Target, a LuxR family transcriptional regulator from Roseobacteraceae: MPARSIALVIDAATETLGPVLTALEENGMTVLIAVRPWRDGENESELVEEFGLTQREAEVLVWLSRGKTNRDIADILELSARTVNKHLETVFQKMGADDRTSAAVMADRVLQPLSQ

Starting antibody Fv: VH: DVQLQESGPSLVKPSQTLSLTCSVTGDSITSNDWSWIRKFPGNRLEYMGYVLKDGDIYYNPSLKSRISITRDTSKNQYYLDLNSVTTEDTATYYCANDDDFYWGQGTLVTVSA VL: DIVLTQSPATLSVTPGNSVSLSCRASQSVDDLLHWYQQKSHESPRLLIKYADILESGIPSRFRGRGRGTRFRLSINSVETEDFGMYFCQQYYGSHDTFGGGTKLEIK

The site comprised target residues N70, R71, A81, R82, T83, N85, K86, E89 and R100 in helices, with T69 and S80 in loops. Antibody residues are marked HC (heavy chain) or LC (light chain) and numbered sequentially along each chain; unmarked residues belong to the target.

In the starting model, R82 formed salt bridges with HC D98 and LC D96, while R71 paired with LC D31 and K86 with HC D56. Every structure and outcome here was computed, and none was measured in a laboratory. Each step was compared with the current lead, initially the starting design.

## Step 1: HC D33F

HC D33F lowered computed binding. In CDR-H1, the aspartate had hydrogen-bonded to S80, which a phenyl ring cannot do in the same way. The variant could not be placed reliably on the target, so lost polarity and added bulk both remained possible causes.

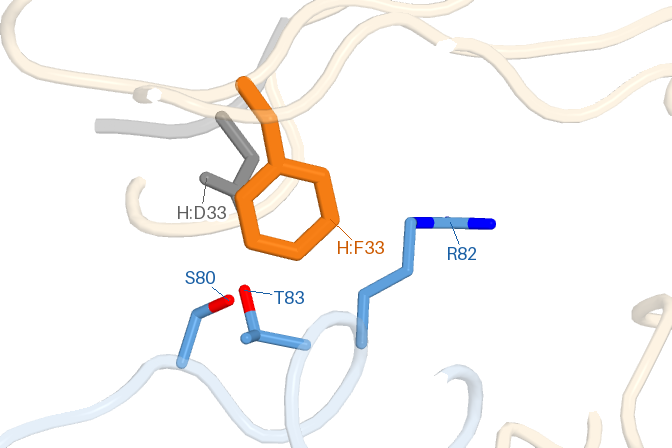
HC D33F near S80, R82 and T83, with the old side chain gray, the new one orange and target residues blue. These views use one predicted model apiece and draw its polar contacts as dashes; a bond that most other predictions lack is treated as absent in the text.

## Step 2: HC D98W and LC G93N

With HC D98W and LC G93N together, computed binding went down. HC D98, in CDR-H3, had lain against R82 and paired with its charge, whereas LC G93, in CDR-L3, only grazed N85. Losing the salt bridge was a plausible cause, but the binding geometry was uncertain and neither change was tested alone.

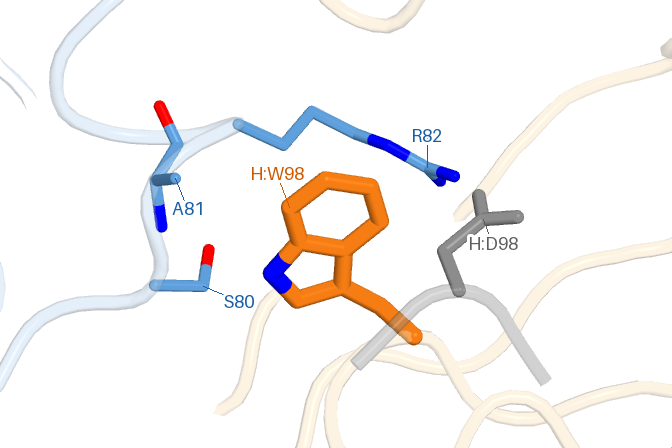
HC D98W beside S80, A81 and R82.

## Step 3: HC Y50R and LC Y92E

Computed binding fell with HC Y50R and LC Y92E. The CDR-H2 tyrosine had rested against R82, and the CDR-L3 tyrosine had brushed N70, N85 and R100. An arginine beside R82 might repel it, though no dependable model emerged to support this.

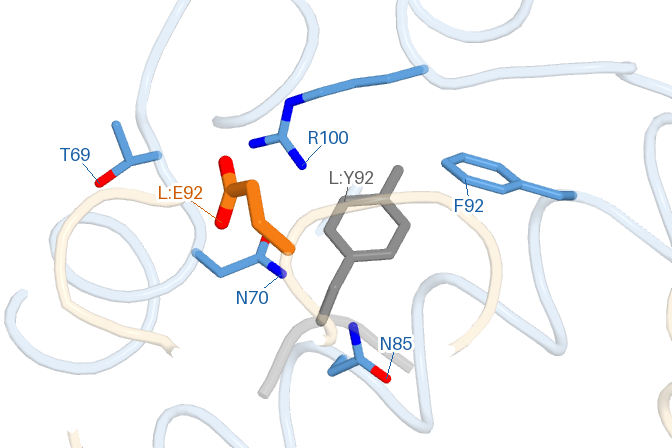
LC Y92E among target residues including N70, N85 and R100.

## Step 4: HC D33L and LC Y92H

Pairing HC D33L with LC Y92H reduced computed binding. Leucine removed the group that hydrogen-bonded to S80, while histidine replaced a ring that made only light contact. The new contacts were unresolved, and the two effects could not be separated.

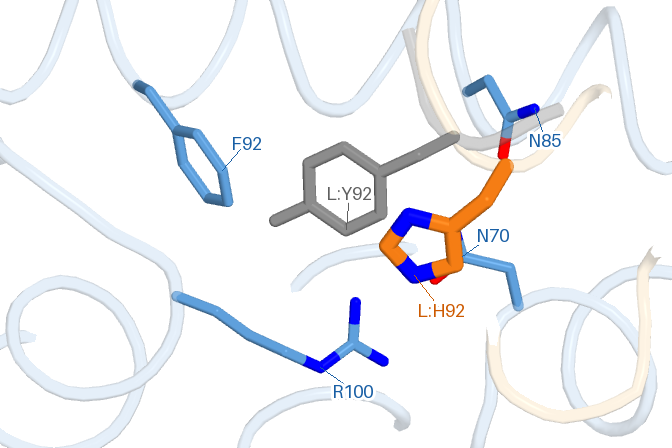
LC Y92H near N70, N85 and R100.

## Step 5: LC S94N

LC S94N sent computed binding down. This CDR-L3 serine had hydrogen-bonded to E89. Asparagine can also donate hydrogen bonds, so polarity alone appeared insufficient here, but the model was too uncertain to show why.

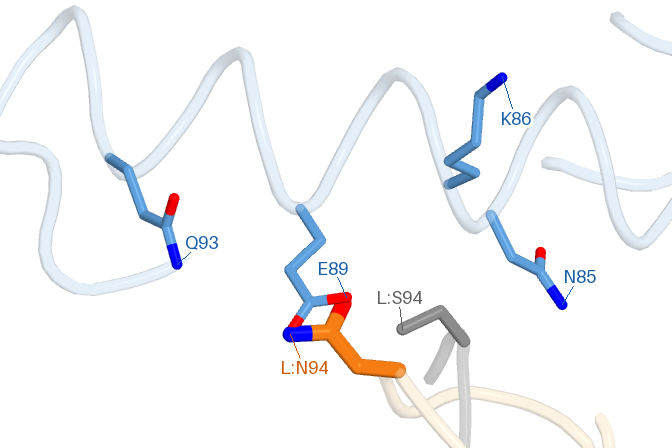
LC S94N overlaid on the earlier pose, near N85, K86 and E89.

## Step 6: HC D33Q and LC Y50R

HC D33Q combined with LC Y50R gave lower computed binding. Glutamine lengthened and neutralized the partner of S80. In CDR-L2, arginine put a positive charge where tyrosine had lain against the positive R71. Either change could have hurt, and no reliable arrangement was found.

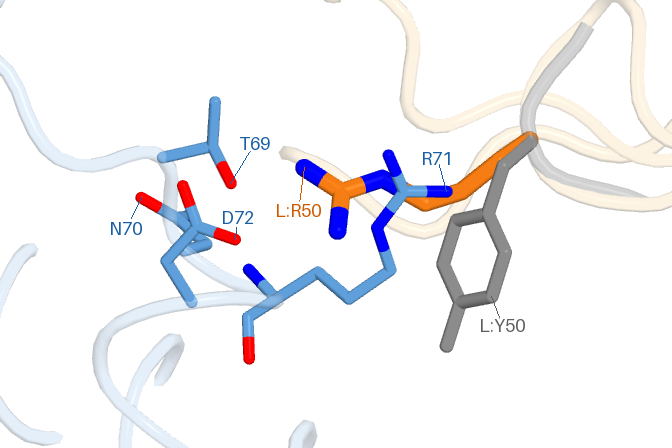
LC Y50R overlaid on the earlier pose, near N70, R71 and D72.

## Step 7: HC D33L and HC Y50W

Computed binding dropped when HC D33L accompanied HC Y50W. The pair removed the hydrogen bond to S80 and enlarged the ring beside R82. Crowding was conceivable, but the placement was uncertain and tryptophan's own effect remained unknown.

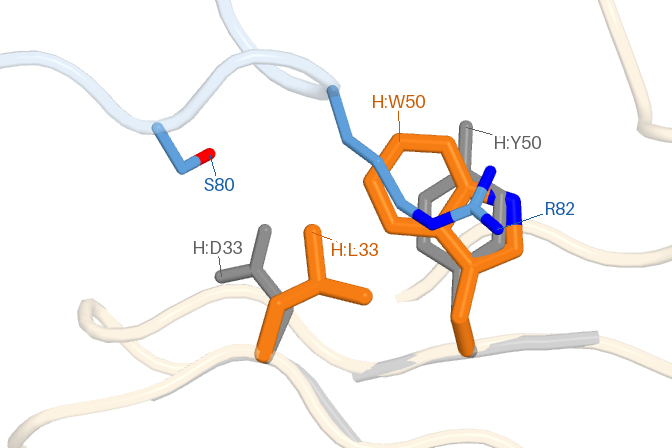
HC D33L and HC Y50W overlaid on the earlier pose, with S80 and R82.

## Step 8: HC L52I

HC L52I left computed binding about level. The CDR-H2 leucine had packed against R82 and T83, which isoleucine only skimmed. Close packing at this position therefore seemed to contribute little, and leucine was retained.

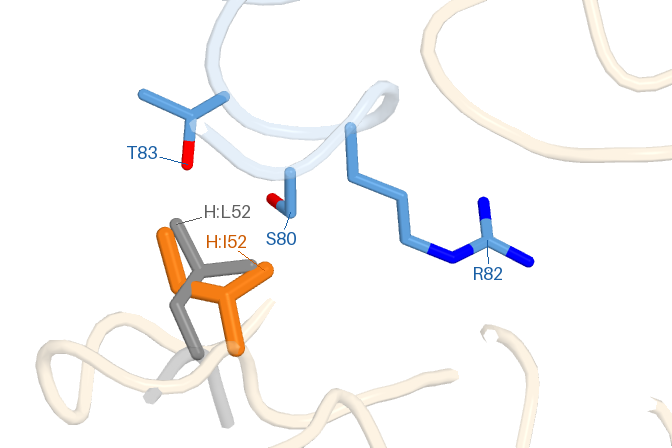
HC L52I beside S80, R82 and T83.

## Step 9: HC D33Q and LC I53E

Under HC D33Q and LC I53E, computed binding declined. The partner of S80 was again altered, and glutamate replaced a CDR-L2 isoleucine at the fringe of R71. An acid might have complemented that arginine, but the unresolved complex gave no evidence of such pairing.

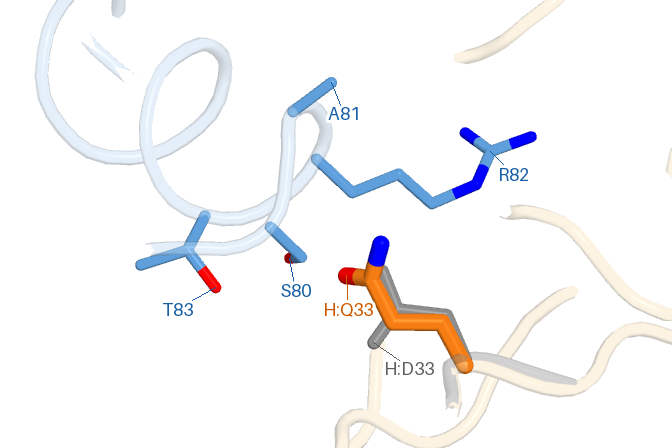
HC D33Q overlaid on the earlier pose, near S80, R82 and T83.

## Step 10: HC D33L

On its own, HC D33L lowered computed binding. The variant had no trustworthy pose, but the result showed that this change could have accounted for the declines in steps 4 and 7. Leucine is much closer to aspartate in size than phenylalanine is, suggesting that the carboxylate beside S80 mattered, beyond any question of bulk.

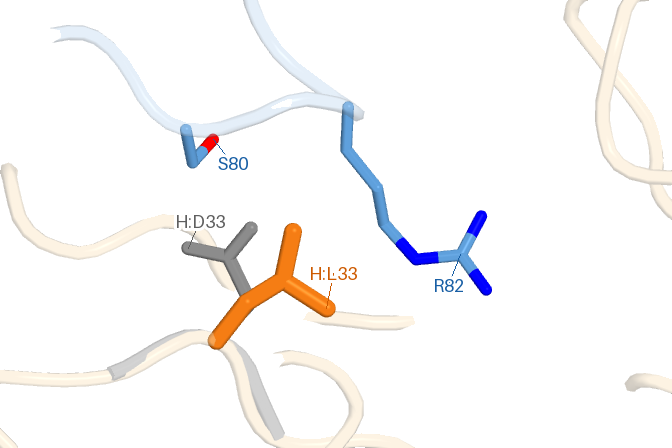
HC D33L overlaid on the earlier pose, with S80 and R82.

## Step 11: HC D56I

Computed binding held roughly steady with HC D56I. The change removed a CDR-H2 salt bridge to K86, suggesting that this charge pair was dispensable. The isoleucine's contacts could not be established, however, and aspartate stayed.

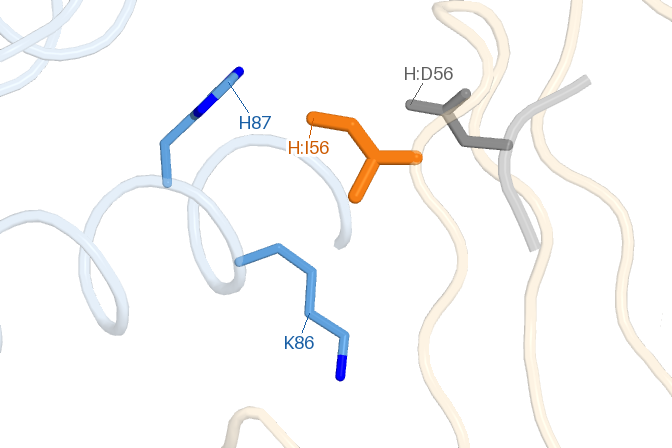
HC D56I near K86 and H87.

## Step 12: HC L52Y

HC L52Y brought computed binding down. Since isoleucine had been tolerated, the space beside R82 and T83 may have suited an aliphatic side chain better than a large ring. The uncertain model could not confirm a clash.

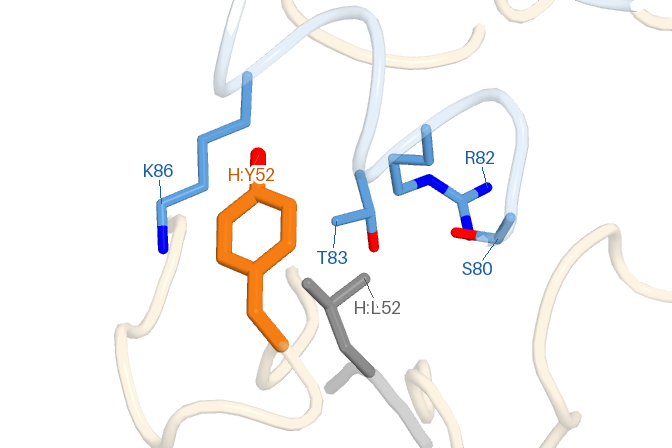
HC L52Y near R82, T83 and K86.

## Step 13: LC D30Q and LC S94I

With LC D30Q and LC S94I, computed binding went up. In CDR-L1, aspartate had scarcely reached T69; the longer glutamine lay against it and hydrogen-bonded to the N70 backbone. LC I94 traded serine's hydrogen bond to E89 for packing against that residue, and LC Y92 settled onto N70.

Broader contact probably helped, though neither change could be credited alone. The lost hydrogen bond was evidently not essential, so it was an incomplete explanation for step 5. Both changes entered the current lead.

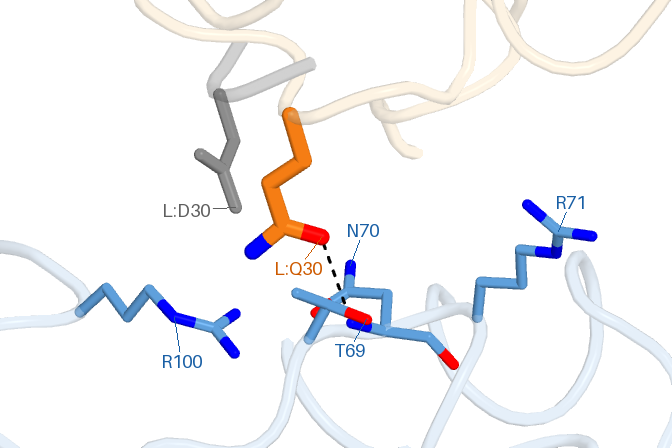
LC D30Q with T69, N70, R71 and R100.

## Step 14: LC L32D

LC L32D made little difference to computed binding. In the current lead, this CDR-L1 leucine only grazed N70 and R71. Aspartate made no persistent target contact despite the nearby positive charge, and the change was not kept at this step.

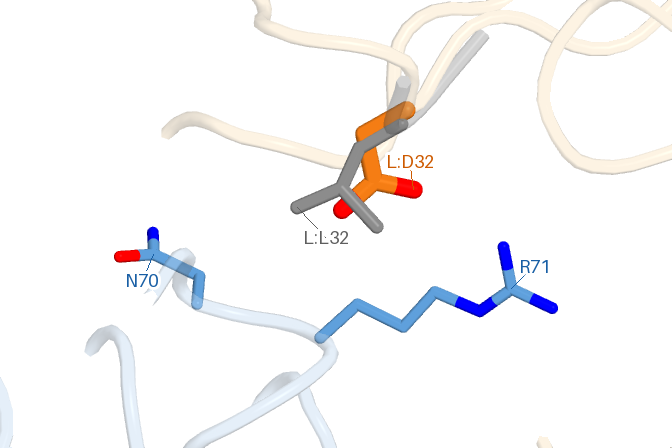
LC L32D beside N70 and R71.

## Step 15: LC L32D, LC I53V and LC Y91F

Together, LC L32D, LC I53V and LC Y91F raised computed binding sharply. Like their predecessors, LC D32 only brushed N70 and R71, and LC V53 only brushed R71. In CDR-L3, LC F91 kept the packing on A81 and the backbone hydrogen bond to N85, but lost tyrosine's packing and hydrogen bond with R82. A backbone hydrogen bond involving LC Y92 shifted from N85 to N70.

These contacts did not explain so large a gain. LC L32D had been neutral alone, which pointed to the other changes or to their combination. All three were carried forward.

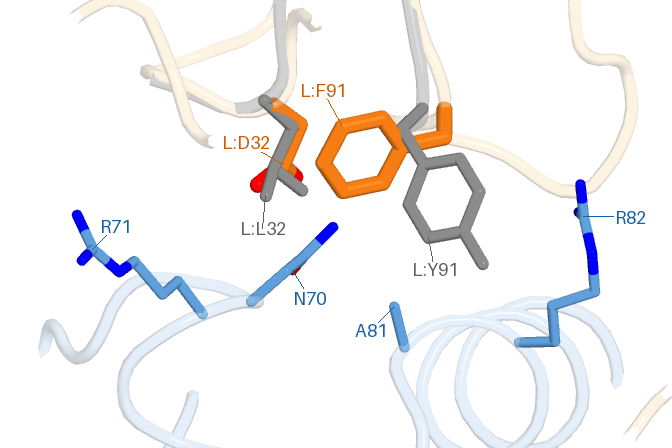
LC Y91F and LC L32D with N70, R71, A81 and R82.

## Step 16: HC Y50P

Computed binding rose with HC Y50P, which joined the current lead. Proline packed against R82 as tyrosine had, and HC Y58 regained a contact with K86 seen in the starting model. An aromatic ring was thus unnecessary here. The compact, rigid residue may have helped CDR-H2 fit more closely.

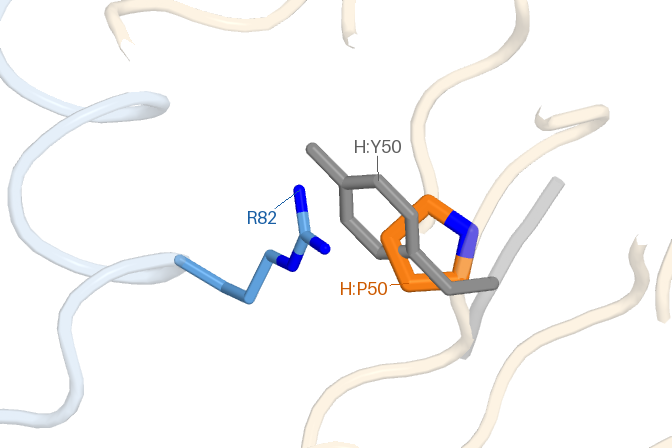
HC Y50P beside R82.

## Step 17: LC F91R and LC D96Y

LC F91R with LC D96Y drove computed binding far down. LC F91 had covered A81, and LC D96 had formed a salt bridge with R82. The pair removed a negative charge and added a positive one near that arginine, a likely penalty, although no reliable complex emerged and the effects were not separated.

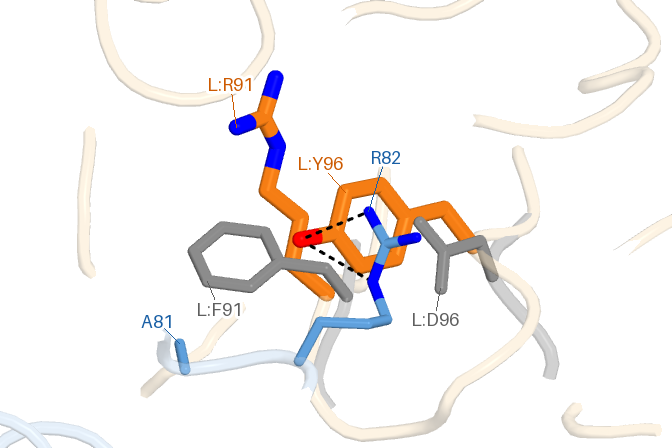
LC F91R and LC D96Y near A81 and R82.

## What the predictions favored

The best design came from step 16 and carried HC Y50P with LC D30Q, L32D, I53V, Y91F and S94I. Its computed binding was far above that of the start, and its interface was modelled with confidence.

Final sequence: VH: DVQLQESGPSLVKPSQTLSLTCSVTGDSITSNDWSWIRKFPGNRLEYMGPVLKDGDIYYNPSLKSRISITRDTSKNQYYLDLNSVTTEDTATYYCANDDDFYWGQGTLVTVSA VL: DIVLTQSPATLSVTPGNSVSLSCRASQSVQDDLHWYQQKSHESPRLLIKYADVLESGIPSRFRGRGRGTRFRLSINSVETEDFGMYFCQQFYGIHDTFGGGTKLEIK

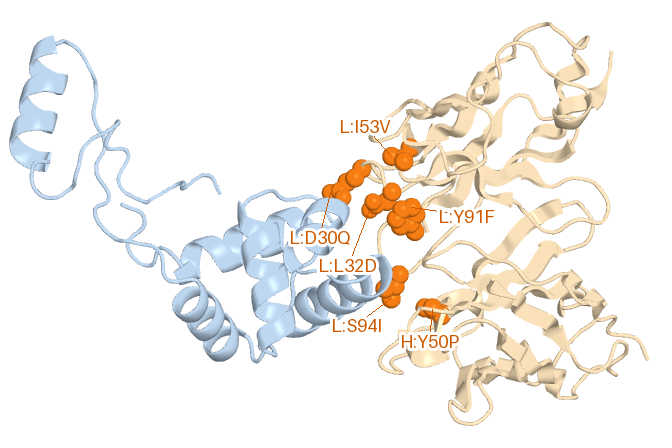
The final complex, with the target pale blue, the antibody pale orange and the changed side chains as orange spheres.

The predictions favored an acidic pocket around R82, with salt bridges from HC D98 and LC D96, a hydrogen bond from framework residue HC Y47, and packing from compact HC P50 and aliphatic HC L52. Beside it, HC D33 hydrogen-bonded to S80, and no replacement tried was favored. R71 was met by an acid, LC D31, and a ring, LC Y50.

Elsewhere, the favored partners were uncharged: LC Q30 reaching T69 and the N70 backbone, LC Y92 on N70, LC F91 on A81, LC I94 on N85 and E89, and HC Y58 on K86. LC F91 and LC G93 also held N85 through backbone hydrogen bonds.

Single changes argued against hydrophobic residues at HC 33, tyrosine at HC 52 and asparagine at LC 94. Combined changes suggested, less directly, avoiding new positive charges near R71 or R82 and keeping both acids that paired with R82.